Designing a nanobody against the molybdopterin synthase sulfur carrier subunit

The target is the molybdopterin synthase sulfur carrier subunit from Laurasiatheria, and the binder is a 118-residue nanobody. Nothing here has been made or tested: structures and binding effects alike are computed.

Target sequence: MVPRCQVEVLYFAKSAEIAGIRSETISVPQEIKALQLWNEIETRHPGLADVRNQVIFAVRQEYVELGDQLLLLQSGDEIAIIPPISGG

Starting nanobody: QVQLVESGGGLVQPGGSLRLSCVDSRSIPRIDYDNWYRQAPGKERELVAALILGTIEQYADSVKGRFTISRDNAKNTVYLQMRDLKPEDTAVYYCNLENLRSDEPGPWGQGTQVTVSS

This is the structural model for those sequences.
């Protein structure tokens, strides 16, 4: 069983409108694939599926591709959901 | 009153350059999202550049490659370096600095006019 941690999700621009919130703290497994972390977030805010292929996904202020990359998270880490400007 | 103060606008010829500045005199909460918007007469305000978490730069397609956003934390100042200016860049430019963890929306300043004309 993988331990969990408390991470902060920041919703920029259109993603904040979709989620209805600009930030929140969520509990996620400390060891998680990037795509699975996105799926955890999308499950909480299903409308984010509409922008999944357009957003920049960042962990600790670094770009992360949504795929099989394994992330090692700590409580207090920041996850950023950043849609493109012109993708309105 | 604590407000954002934009400066650096002016009248320039096509192809010219300007650097806009935005100074925020508020106590420094964490700023997650630095933005430059512009509004041309009769048009809606549009986002042209964003600096996210101090590192991630985004630009509208119309200014990509010509505008650069940056922040100098020591001066609490955000810049918009504009190069190769075109008449369609004529607008009032506004900065907006947001802390996404705050319930308070960030303020708007008066803006700075940029006019690109022969």
């Amino acid at each position: 069983m993988v331990p969990r941690c408390q991470v902060e999700v920041l919703y920029f621009a259109k993603s904040a409108e979709i989620a209805g919130i600009r930030s929140e703290t969520i509990s996620v497994p400390q060891e998680i694939k990037a795509l699975q972390l996105w799926n955890e977030i999308e499950t909480r805010h299903p409308g984010l599926a509409d922008v999944r292929n357009q957003v920049i996904f960042a962990v600790r202020q670094e770009y992360v591709e949504l795929g099989d990359q394994l992330l090692l998270l700590q409580s207090g880490d920041e996850i950023a959901i950043i849609p493109p400007i012109s993708g309105g | 009153q604590v407000q954002l103060v934009e400066s650096g606008g002016g009248l320039v010829q096509p192809g010219g350059s300007l650097r806009l500045s935005c100074v925020d005199s508020r106590s420094i909460p964490r700023i997650d999202y630095d933005n430059w918007y512009r509004q041309a007469p009769g048009k809606e305000r549009e986002l042209v550049a964003a600096l996210i978490l101090g590192t991630i730069e985004q630009y509208a397609d119309s200014v990509k490659g010509r505008f650069t956003i940056s922040r100098d934390n020591a001066k609490n100042t955000v810049y918009l370096q504009m190069r190769d200016l075109k008449p369609e860049d004529t607008a009032v430019y506004y900065c907006n600095l947001e802390n996404l963890r705050s319930d308070e929306p960030g303020p708007w300043g008066q803006g700075t006019q940029v006019t690109v004309s022969s």

Numbering runs sequentially along each chain, without an antibody scheme. In the starting design, binder Tyr33, Ile52, Leu53 and Leu100 gather around target Phe12. In CDR2, Ile56 rests against target Tyr63 and Ile82, while Gln58 hydrogen-bonds to the backbone of target Pro83 and joins framework Leu47 against target Ile85. Salt bridges link binder Arg30 to target Glu78, binder Glu98 to target Arg22, and binder Arg101 to target Glu8 and Glu78. Each variant is compared with its parent sequence, the best design up to that point.

1. With R30K+I56F, the binder is predicted to bind better. Lys30 keeps the salt bridge to target Glu78. Binder Phe56 retains target Ile82 and trades Tyr63 for target Ile56, Ala58 and Gln61, suggesting that a ring covers this largely nonpolar patch more fully. Both mutations are kept.

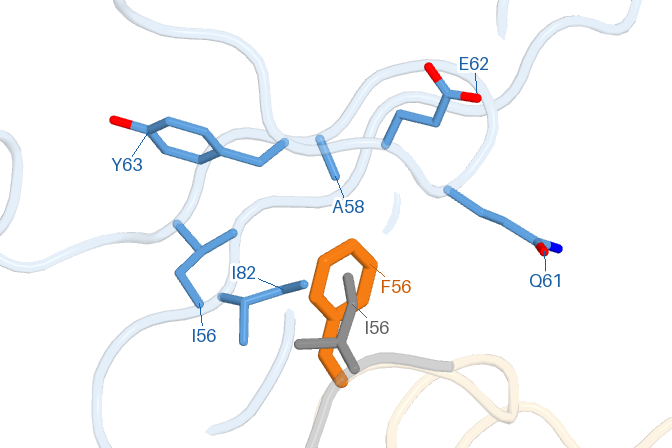
I56F, with the old side chain gray, the new one orange, and target residues including Ile56, Ala58, Gln61 and Ile82 blue. Only one of the repeated predictions is pictured each time, with dashes for its possible hydrogen bonds; some don't hold up in repeat predictions, and the text doesn't count them.

2. The variant L53V+L100Q is computed to bind more strongly than the parent sequence. Val53 still touches target Phe12 and Gln61. Gln100 preserves leucine's contacts and adds hydrogen bonds to target Arg22 and the Tyr11 backbone, a plausible benefit of its amide. Binder Phe56 and Gln58 also gain contacts. Both mutations carry forward.

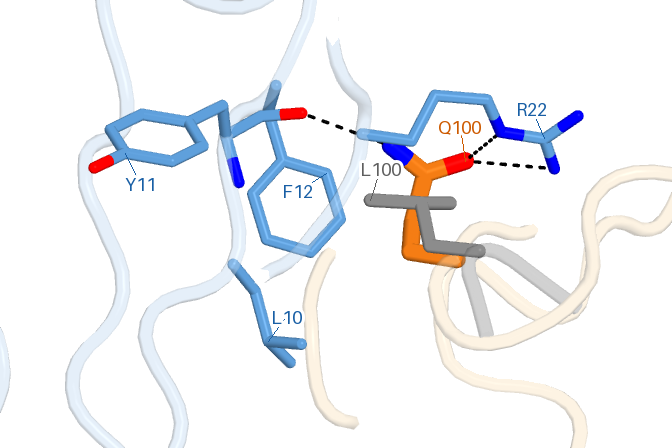
L100Q beside target Leu10, Tyr11, Phe12 and Arg22.

3. The binder bearing I52F+R101A is modelled to stick about as well as the parent sequence. Phe52 adds contact with target Ile85, while Ala101 gives up the salt bridges to target Glu8 and Glu78 and the packing against Leu10. A gain may offset a loss, or neither may matter much. The parent sequence stays.

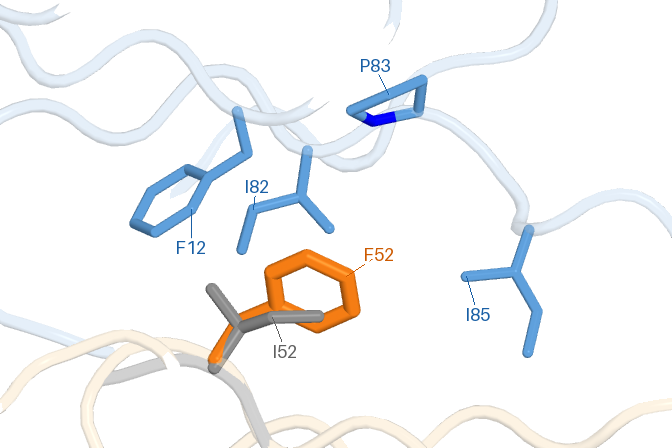
I52F beside target Phe12, Ile82, Pro83 and Ile85.

4. I52V+N99D is expected to raise affinity. The smaller Val52 still meets target Phe12 and Ile82, and Asp99 keeps its backbone hydrogen bond to target Arg22. Binder Gln58 even loses some contacts, so contacts do not explain the gain, though extra negative charge near the arginine may help. Both mutations are kept.

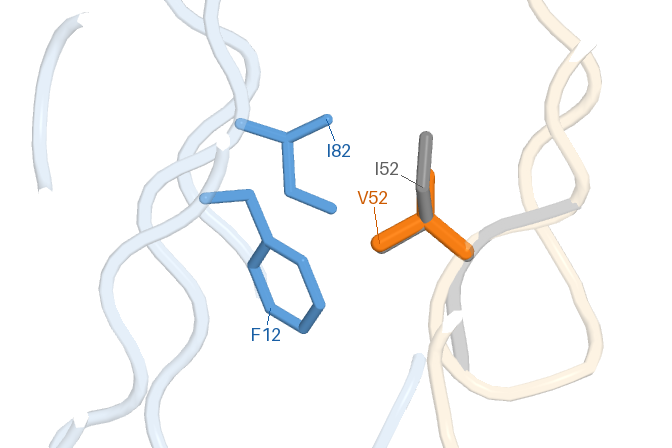
I52V beside target Phe12 and Ile82.

5. As for T55H+Q58V, predicted binding ends up worse. Position 55 only grazes target Gln61 either way. Val58 lies against target Pro84 and Ile85 but cannot make glutamine's hydrogen bond to the Pro83 backbone, which may be the cost. Neither mutation is kept.

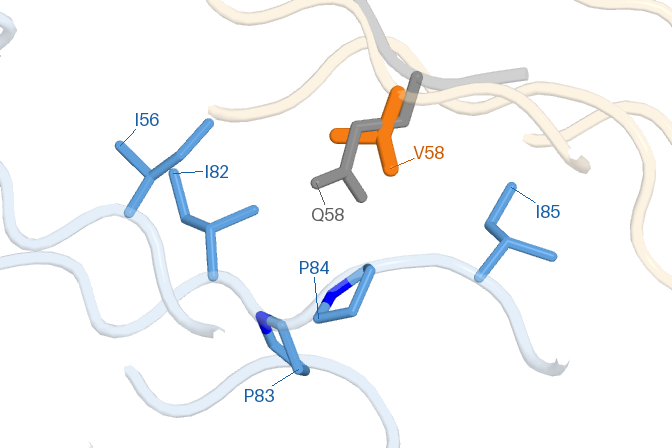
Q58V beside target Pro83, Pro84 and Ile85.

6. The variant P29D+G54K is predicted to bind more strongly than the parent sequence. Neither position has a lasting contact with the target before or after, and binder Lys30 loses its salt bridge to target Glu78. The contacts leave this gain unexplained. Both mutations carry forward.

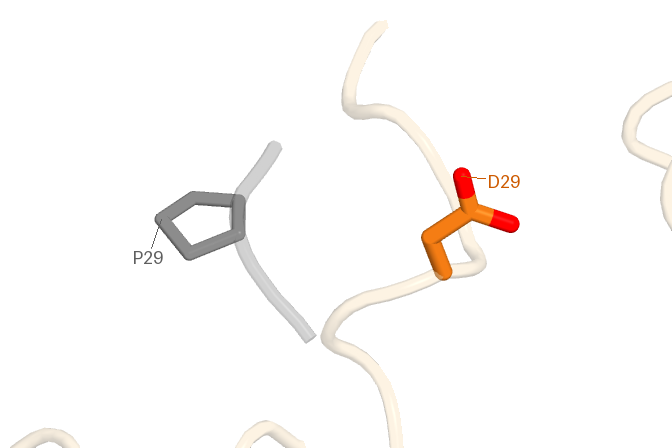
P29D, with the old binder laid onto the new pose and no target residue near enough to draw.

7. The binder bearing V52W+Q58W is computed to stick far worse than the parent sequence and is dropped. It cannot be placed reliably on the target. Tryptophans may be too bulky where Val52 met target Phe12 and Ile82 and where Gln58 bonded to the target backbone.

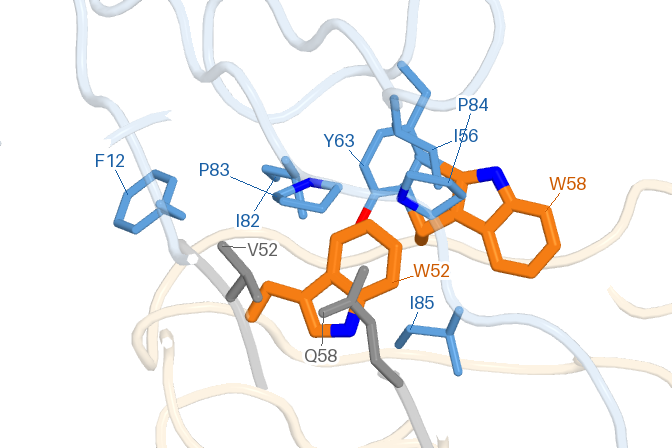
V52W+Q58W with target Phe12, Ile82, Pro83 and Ile85.

8. F56I+E104G is expected to lower affinity and is set aside. In the parent sequence, Phe56 spans target Ile56, Ala58, Gln61, Glu62, Tyr63 and Ile82; its replacement reaches only the two isoleucines. New hydrogen bonds, from the Gly104 backbone to target Arg22 and from binder Thr55 to the target Gln61 backbone, apparently fail to compensate.

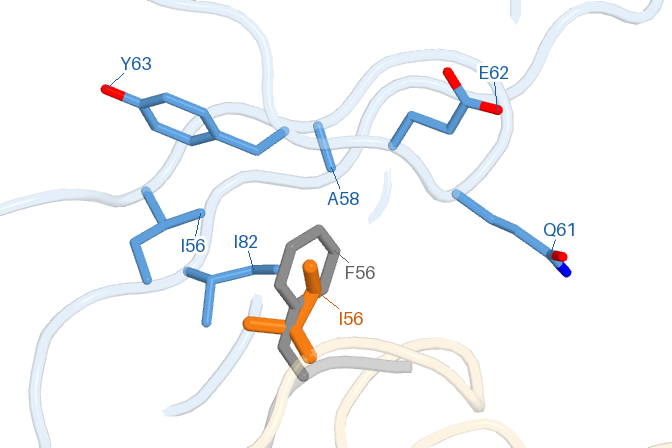
F56I beside target Ile56, Ala58, Gln61, Glu62, Tyr63 and Ile82.

9. With A50L+Q100M, modelled binding ends up worse. Leu50 makes fuller contact with target Ile85 than alanine does. Met100 stays against target Phe12 and Arg22 but loses the hydrogen bonds to Arg22 and the Tyr11 backbone. As in variant 2, this suggests that the site prefers a polar tip. The parent sequence stays.

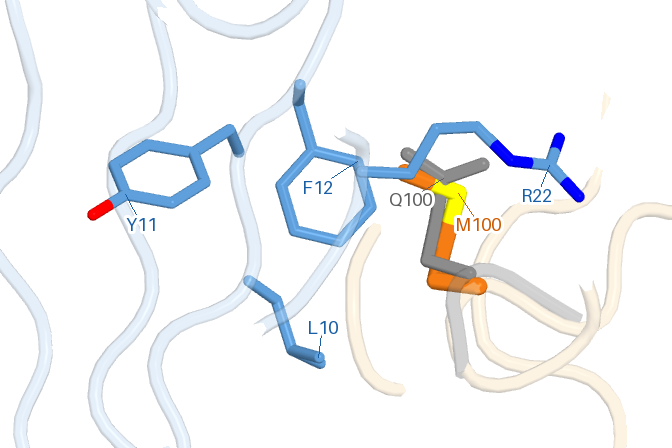
Q100M beside target Leu10, Tyr11, Phe12 and Arg22.

10. The variant Q58W+E98V is predicted to bind far more weakly than the parent sequence and is dropped. No dependable pose emerges. The mutations remove the amide that bonded to target Pro83 and the charge that paired with target Arg22. Q58W also appears in variant 7, which casts suspicion on it without isolating it.

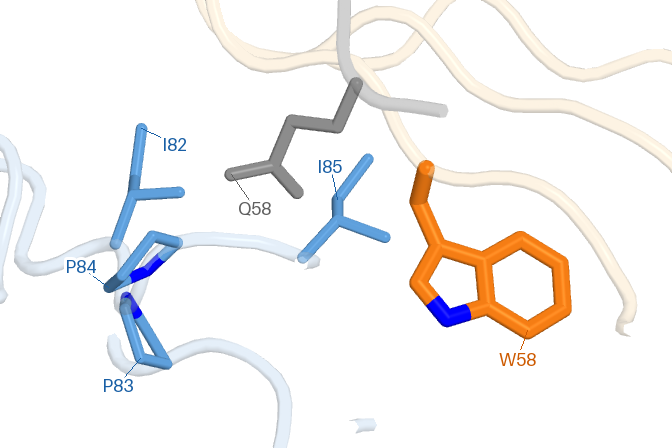
Q58W with target Ile82, Pro83, Pro84 and Ile85.

11. The binder bearing T55L+S102E is modelled to stick far worse than the parent sequence. Leu55 now rests against target Gln61, Glu102 keeps serine's backbone hydrogen bond to target Arg22, and binder Phe56 loses target Tyr63. These modest shifts hardly explain so large a drop. Neither mutation is kept.

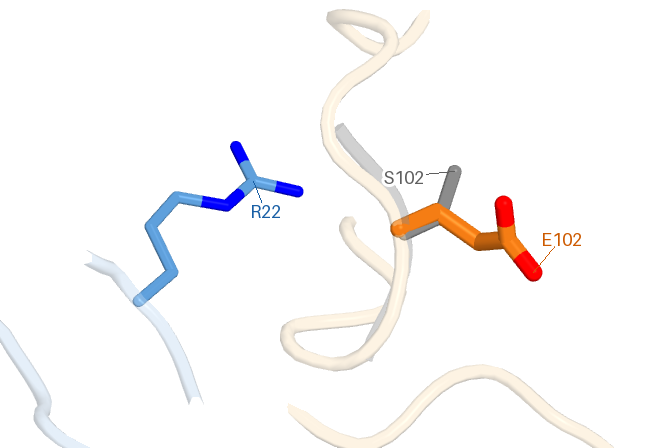
S102E beside target Arg22.

12. F56Y+Y59D is expected to lower affinity and is set aside. Tyr56 gains hydrogen bonds to the backbones of target Gln61 and Tyr63 but loses packing against Glu62 and Tyr63. Binder position 59 still only brushes target Ile85. The hydroxyl may shift the ring unfavorably, or Asp59 may unsettle the binder.

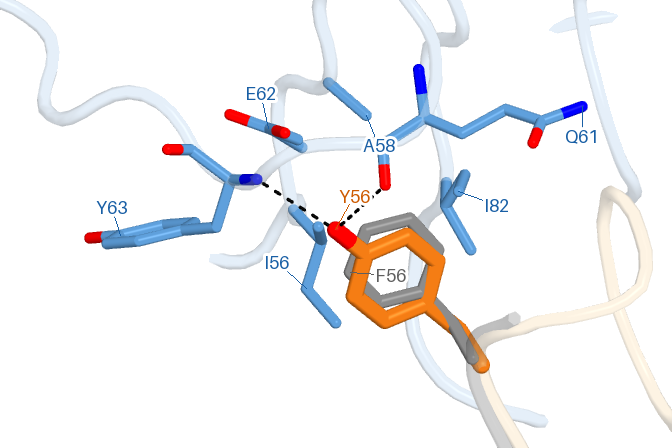
F56Y beside target Gln61, Glu62, Tyr63 and Ile82.

13. As for S102T+D103K, the binder is computed to bind worse. Thr102 adds a hydrogen bond to target Arg22, while position 103 stays at that arginine's fringe. Swapping a negative charge for a positive one there may outweigh the new bond. The parent sequence stays.

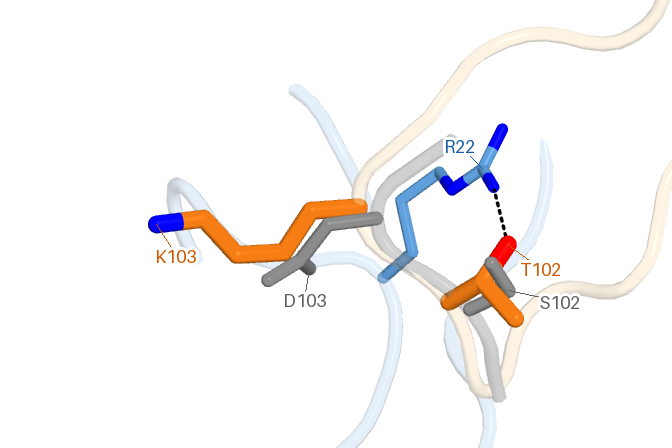
S102T+D103K beside target Arg22.

14. The variant T55G+Q100P is predicted to bind far more weakly than the parent sequence and is dropped. Its placement is uncertain. Thr55 had little contact to lose, whereas proline lacks both the side-chain amide and the backbone NH of Gln100. Lost hydrogen bonds and a distorted CDR3 are plausible causes.

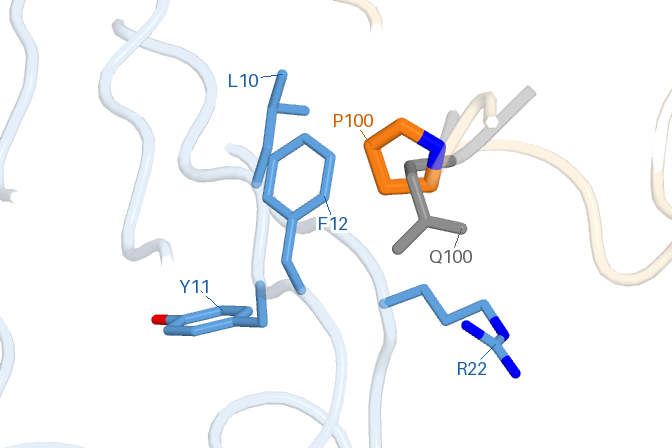
Q100P with target Leu10, Tyr11, Phe12 and Arg22.

15. The binder bearing Y33W+D99G is modelled to stick far worse than the parent sequence. Trp33 extends beyond target Phe12 to Ala13, Ile82 and Pro83. However, Gly99 loses the backbone hydrogen bond to target Arg22, and binder Gln100 stops packing against that arginine. Glycine may loosen CDR3, or the larger ring may displace the binder. Neither mutation is kept.

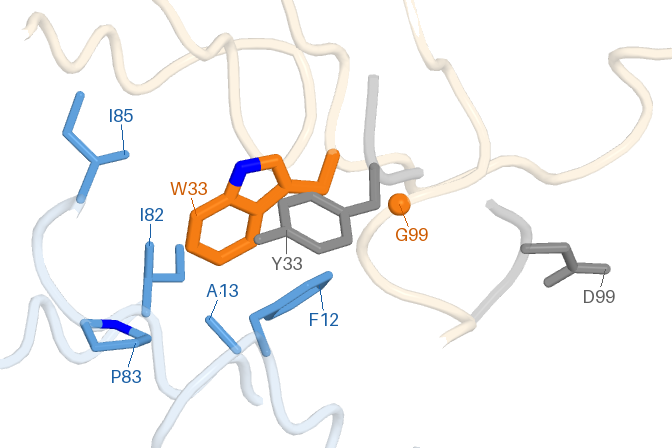
Y33W+D99G with target Phe12, Ala13, Ile82 and Pro83.

16. V53L+F56I is expected to lower affinity sharply and is set aside. Both mutations restore starting residues. Leu53 holds target Phe12 but loses Gln61, binder Ile56 touches only target Tyr63, and binder Gln100 loses its hydrogen bond to target Arg22. With variant 8, this points to the value of the phenylalanine ring.

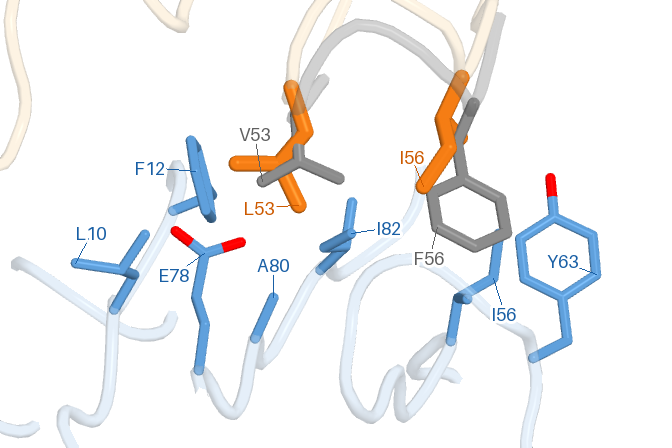
V53L+F56I with target Phe12, Ile56, Tyr63 and Ile82.

17. With Y59L+R101F, predicted binding ends up far worse, and the variant is dropped. There is no trustworthy pose to inspect. Phe101 cannot form salt bridges to target Glu8 and Glu78, but variant 3 tolerates their loss, so the ring's bulk or the removal of binder Tyr59 may matter more.

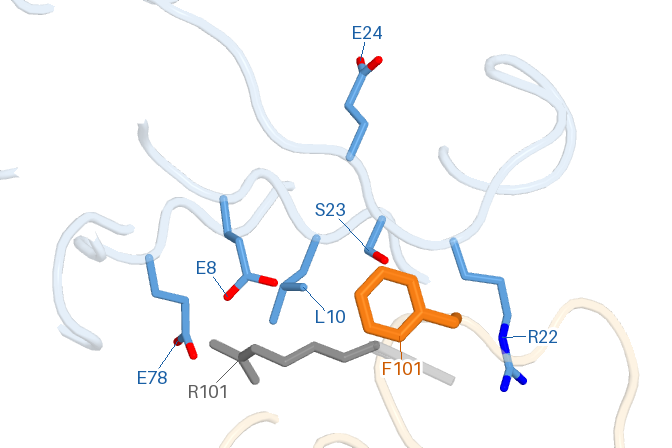
R101F, with the variant laid onto the earlier design's pose, beside target Glu8, Leu10, Arg22 and Glu78.

The best design overall is variant 6, which carries P29D+R30K+I52V+L53V+G54K+I56F+N99D+L100Q. It is predicted to bind far better than the starting design, with a confidently modelled interface.

Final sequence: QVQLVESGGGLVQPGGSLRLSCVDSRSIDKIDYDNWYRQAPGKERELVAALVVKTFEQYADSVKGRFTISRDNAKNTVYLQMRDLKPEDTAVYYCNLEDQRSDEPGPWGQGTQVTVSS

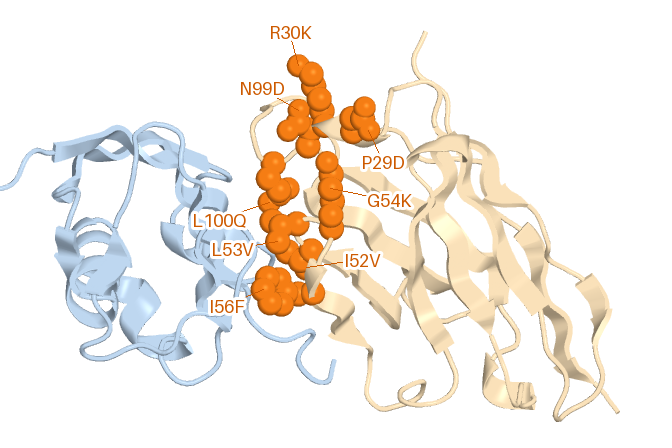
The final complex, with the target pale blue, the binder pale orange, and side chains that differ from the start as orange spheres.

Because mutations come in pairs, preferences at single positions remain inferences. The predictions favor a nonpolar cluster around target Phe12, supplied by binder Tyr33, Val52 and Val53, and a phenylalanine at binder position 56 to cover the patch around target Ile56, Tyr63 and Ile82. They favor glutamines at binder positions 58 and 100, which combine packing with hydrogen bonds to the target backbone. Near target Arg22, they favor an acidic CDR3 with Glu98, Asp99 and Asp103. Binder Arg101 pairs with target Glu8 and Glu78, though it may be dispensable.

The predictions argue against tryptophan at binder positions 33, 52 and 58, isoleucine or tyrosine at 56, nonpolar replacements for either glutamine, glycine at 99, phenylalanine at 101 and lysine at 103.